# Editing a nanobody against a RimJ/RimL acetyltransferase

Our target is a RimJ/RimL family protein N-acetyltransferase from the Telluria group: MNNLVANGLCIRPLVLADAGALAQAAVESLDTLGLWMPWCDERFGLAEAEQWVQVCVAELAARTAYSMGIFAEDDGAYIGSIGINHINRQHNFANLGFWVRAAWQNQGVARRAVPMMADFGLDVLGLDRIEIVIAEHNLASRRVAEAVGARFEGILAKRVALRGAPTAAAMYSLTRDSGEIITMPTSTTP

Our binder starts as this nanobody: QVQLVESGGALVQPGGSLRLSCAASGFTFRPSYMRWYRQAPGKEREWVAGISLVSGSTGYEDSVEGRFTISRDDARNTVYLQMNSLKPEDTAVYYCTKVDMVLGGPGDDEYWGQGTQVTVSS

Let's look at the site, numbering each chain sequentially rather than by an antibody scheme. The binder's CDR1 and CDR2 loops meet the target's P38 to F44 loop and the helix carrying E48, Q51 and W52. CDR3 reaches the target's strands around S81 and G97, and its loop at R163. Every structure and binding outcome here comes from computation, with nothing measured. Each mutant is built on, and compared with, the best so far: the working design.

## G59P

We begin with G59 in CDR2, which only grazes target R43. With G59P, predicted binding worsens. Proline rests against R43, so the contacts don't explain the loss; perhaps its ring strains the backbone. We keep glycine.

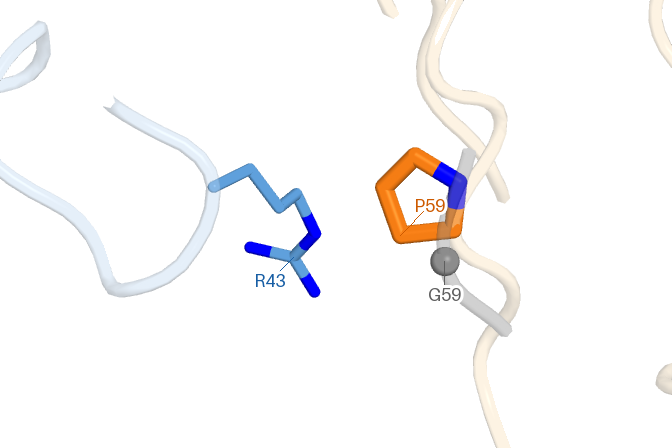
G59P beside target R43, with the old side chain gray, the new one orange and target residues blue. Here and below, any dashes link polar atoms that lie close in one sampled model; the text counts only contacts that most of the models share.

## P106E

In CDR3, P106 lies against target N95 and V133, and its backbone hydrogen-bonds to H86. Binding-wise, the P106E mutant is predicted to be impaired. Glutamate finds no steady partner, and binder L103 loses touch with target S67 and S81, suggesting a displaced loop. We set this mutant aside.

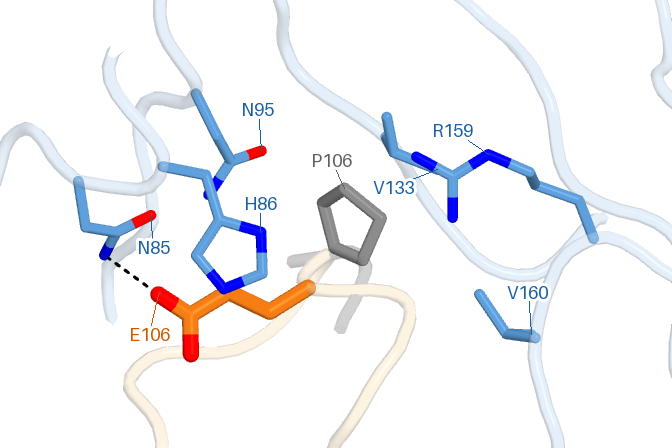
P106E among target H86, N95 and V133.

## R30P

In CDR1, R30 forms a salt bridge with target E59. Adding R30P should make binding far weaker. Proline merely brushes target Q51, and both the lost bridge and a constrained backbone may contribute. Arginine stays.

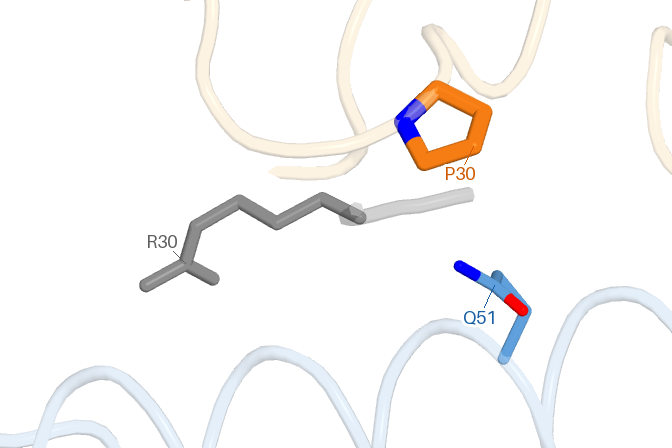
R30P near target Q51, with the old binder laid onto the new pose.

## Y33D

Further along CDR1, Y33 leans on target W39, R43 and F44. Should the binder carry Y33D, its affinity is expected to rise. Aspartate forms a salt bridge with R43, which plausibly outweighs losing the ring and sitting near the target's negative D41. Binder D108 also gains a hydrogen bond to target H86. This becomes the working design.

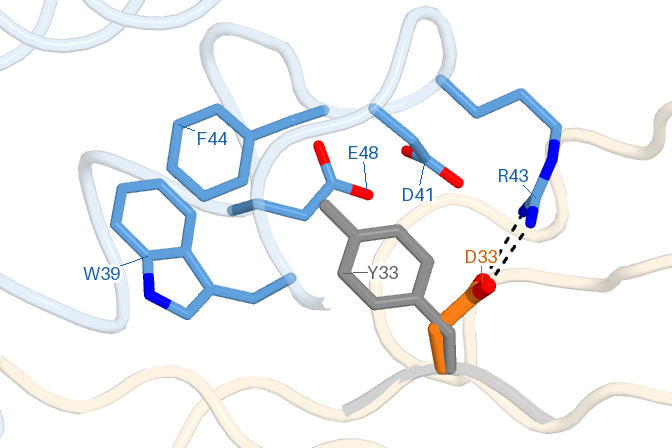
Y33D with target W39, D41, R43 and F44.

## R35Y

Nearby, binder R35 hydrogen-bonds to the backbone of target P38 and forms a salt bridge with D41. Swapping in R35Y is predicted to leave a much weaker binder. No reliable pose emerges, so we can't describe new contacts, but neutral tyrosine cannot replace that charge pairing. We retain arginine.

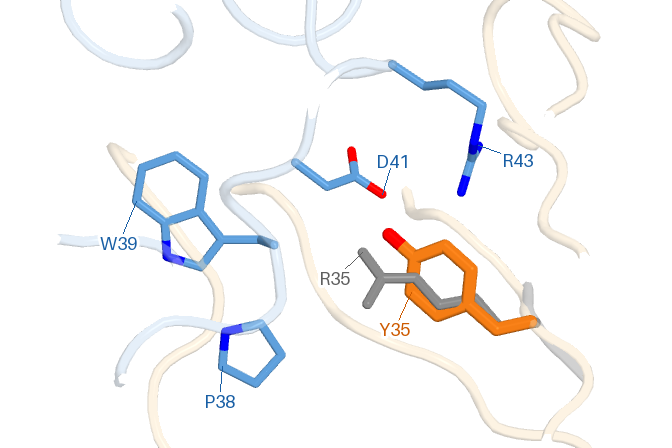
R35Y laid onto the earlier design's pose, with target P38, W39, D41 and R43.

## P106D

In the working design, binder P106 now touches target H86 and N95, with a backbone hydrogen bond to R159. With P106D, predicted binding roughly holds. Aspartate keeps the R159 bond and hydrogen-bonds to H86 but leaves N95, possibly an even trade. We don't carry it forward.

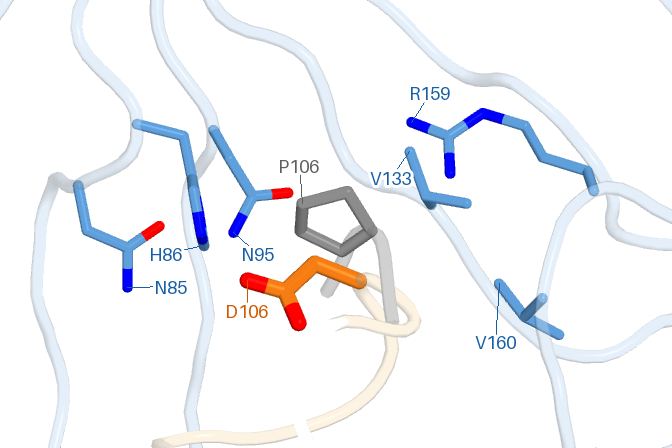
P106D with target H86, N95 and R159.

## G50Y

G50, in CDR2, makes only glancing contact with target R43. For binding, the G50Y mutant is modelled as severely impaired. Tyrosine settles against R43, and binder G104 gains a backbone hydrogen bond to target N95. Those gains don't explain the result, though the ring may crowd its neighbours. Glycine stays.

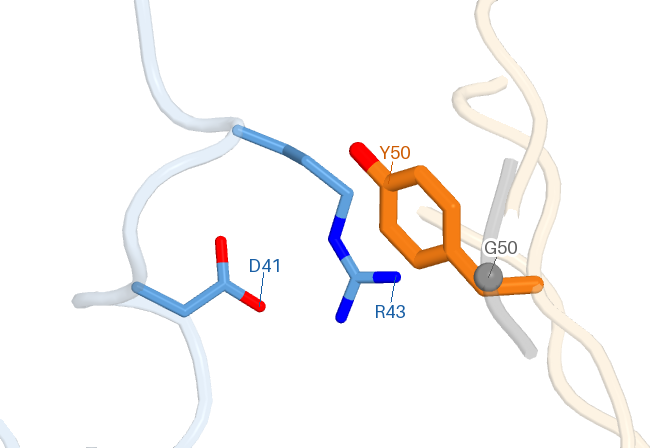
G50Y beside target D41 and R43.

## P106E on the Y33D background

Back to binder P106, with its contacts to target H86, N95 and R159. Adding P106E here should make binding tighter. Glutamate lies against target N85 and H86 and hydrogen-bonds to N85, perhaps using reach that aspartate lacks. The backbones of binder G104 and G105 gain bonds to target N95 and R159, respectively.

Notice that this same edit hurts the prediction in the starting design. Only Y33D separates the two backgrounds, so it may seat CDR3 in a way that gives glutamate a partner. Our working design is now Y33D+P106E.

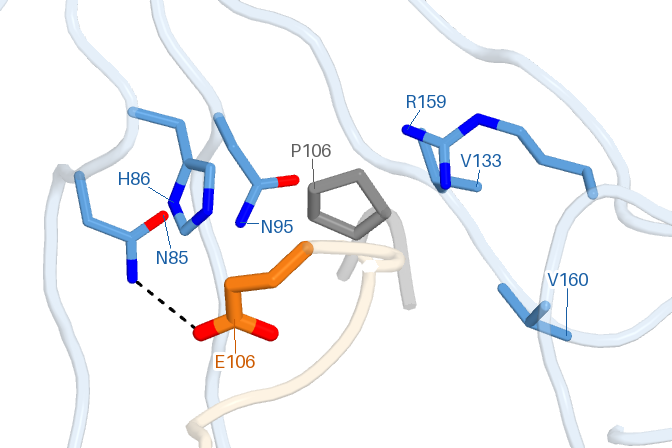
P106E with target N85, H86, N95 and R159.

## V54Y

V54, in CDR2, nestles against A47, E48 and Q51 on the target's helix. Should the binder carry V54Y, its computed affinity falls sharply. Tyrosine touches only Q51, and binder S55 loses its backbone bond to target E48. The ring seems too bulky for this close approach, and we keep valine.

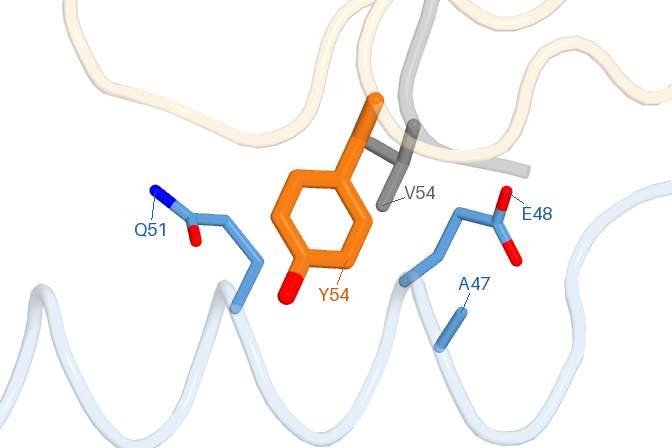
V54Y against target A47, E48 and Q51.

## L103V

In CDR3, L103 contacts target W52, S67, S81, G83 and G97, and pairs backbone to backbone with F98. Swapping in L103V should leave a far weaker binder. Valine still touches several strand residues but loses S67, G83 and the F98 hydrogen bond, while binder E106 lets go of target N85. A shorter side chain, branched near the backbone, probably reseats the loop. Leucine stays.

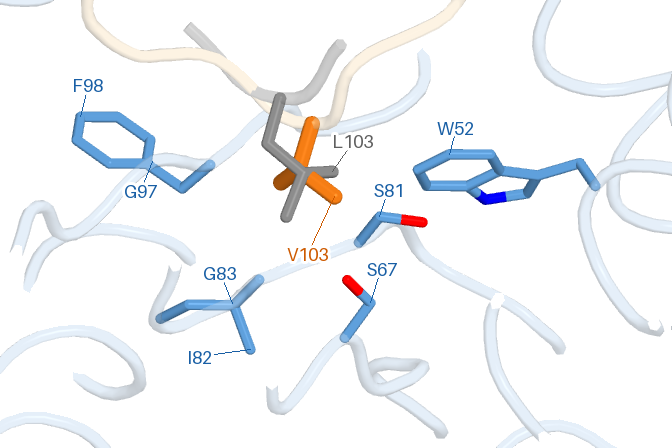
L103V among target W52, S67, S81, G83, G97 and F98.

## V102L

Next door, binder V102 hydrogen-bonds through its backbone to target W39. With V102L, predicted binding worsens greatly. Leucine keeps that bond and reaches target N85 and H86, but binder E106 and G105 lose their bonds to target N85 and R159. It may be intruding on the glutamate's space, and we discard it.

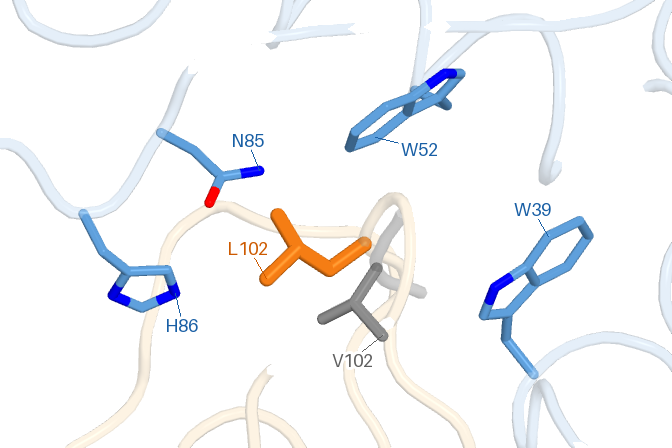
V102L with target W39, W52, N85 and H86.

## E110Q

Late in CDR3, E110 rests on target A161 and R163 and hydrogen-bonds to the backbone of R163 and G164. In binding, the E110Q mutant is predicted to be impaired. Glutamine only skims target P38, A161 and G164, and binder W112 loses contact with target R163. A charged carboxylate likely holds that backbone better than an amide does. We keep glutamate.

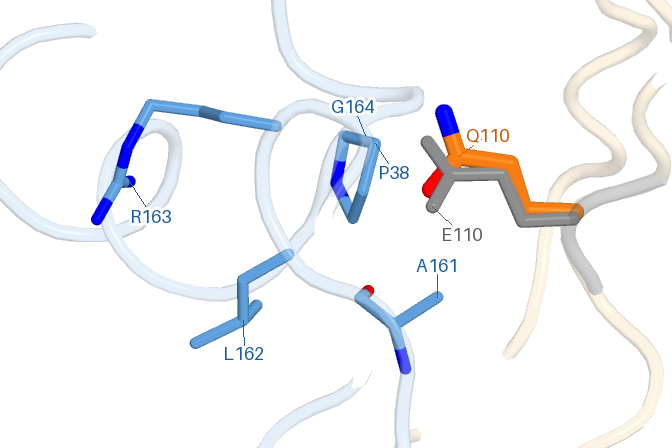
E110Q near target P38, A161, R163 and G164.

## P31Y

Returning to CDR1, we find P31 tucked against target E48, Q51 and W52. Adding P31Y should make binding much weaker. The mutant has no trustworthy pose, so we can only suspect that this spot needs proline's compact, rigid shape. Proline remains.

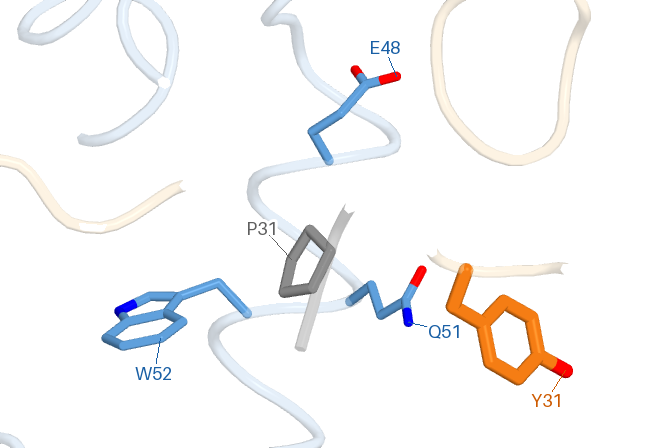
P31Y laid onto the earlier design's pose, with target E48, Q51 and W52.

## M101F

M101, in CDR3, sits among the target's aromatic W39, F44 and W52. Should the binder carry M101F, its predicted affinity drops steeply. Phenylalanine trades W52 for target E48, and binder F29, R30 and P31 each lose a contact with the helix. Flexible methionine apparently fits where a rigid ring disturbs CDR1, and we keep it.

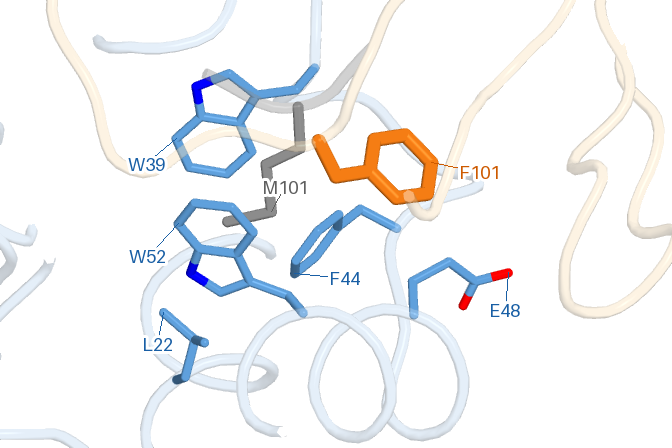
M101F among target W39, F44, E48 and W52.

## V54I

Consider binder V54 again, against target A47, E48 and Q51. Swapping in V54I is expected to leave about as good a binder. Isoleucine touches the same residues, suggesting room for an extra carbon, though not for tyrosine's ring. The working design keeps valine.

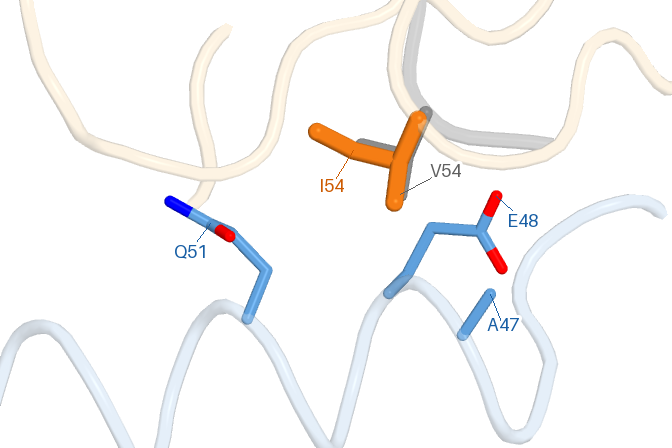
V54I against target A47, E48 and Q51.

## V102N

Now take binder V102, with its backbone bond to target W39. With V102N, modelled binding worsens substantially. Asparagine lies against target W52, the W39 bond disappears, and binder V99 comes away from target P38 and W39. A polar amide may rearrange the loop in these aromatic surroundings. Valine stays.

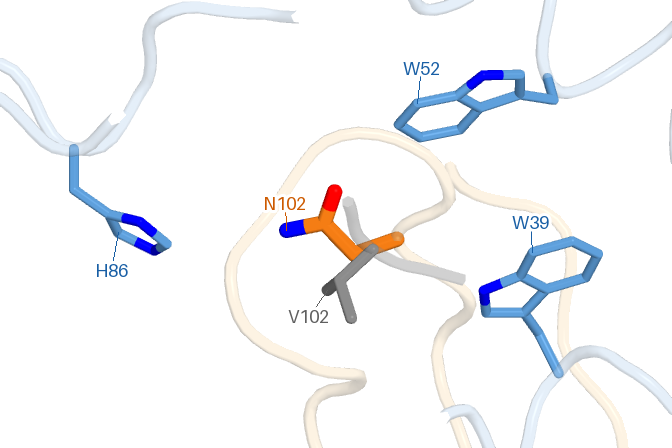
V102N with target W39, W52 and H86.

## Y33D+P106E and what this target wants

The best design overall carries Y33D+P106E and is predicted to bind far better than the start, with a confidently modelled interface: QVQLVESGGALVQPGGSLRLSCAASGFTFRPSDMRWYRQAPGKEREWVAGISLVSGSTGYEDSVEGRFTISRDDARNTVYLQMNSLKPEDTAVYYCTKVDMVLGGEGDDEYWGQGTQVTVSS

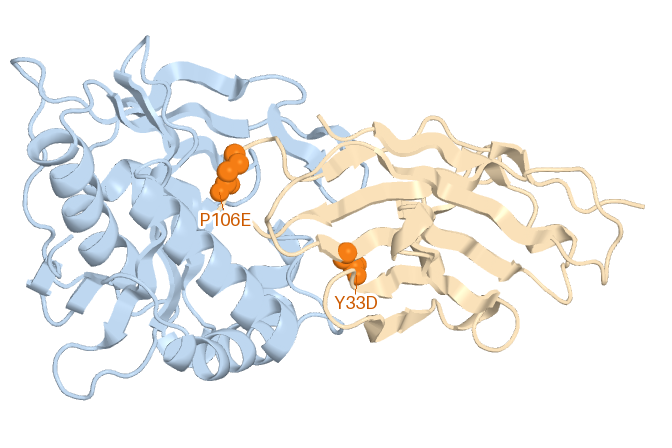
The whole final complex, with the target pale blue, the binder pale orange and the Y33D+P106E side chains as orange spheres.

So what do the predictions favor? First, matched charges: binder D33 facing target R43, and binder R35 facing target D41. They also favor binder E110 against the target's R163 and G164 backbone and, with D33 present, binder E106 reaching target N85.

Second, they favor closely fitted nonpolar side chains on the binder: proline at 31 and valine or isoleucine at 54 against the helix, methionine at 101 among the aromatic rings, valine at 102, and leucine at 103 on the strands. Those last two also supply backbone hydrogen bonds to target W39 and F98.

They argue against tyrosine at binder positions 31, 35, 50 and 54, phenylalanine at 101, and proline at 30 or 59. Even conservative edits at 102, 103 and 110 cost predicted binding. When you see a new contact, then, ask what its neighbours give up, and judge each edit in the design that will carry it.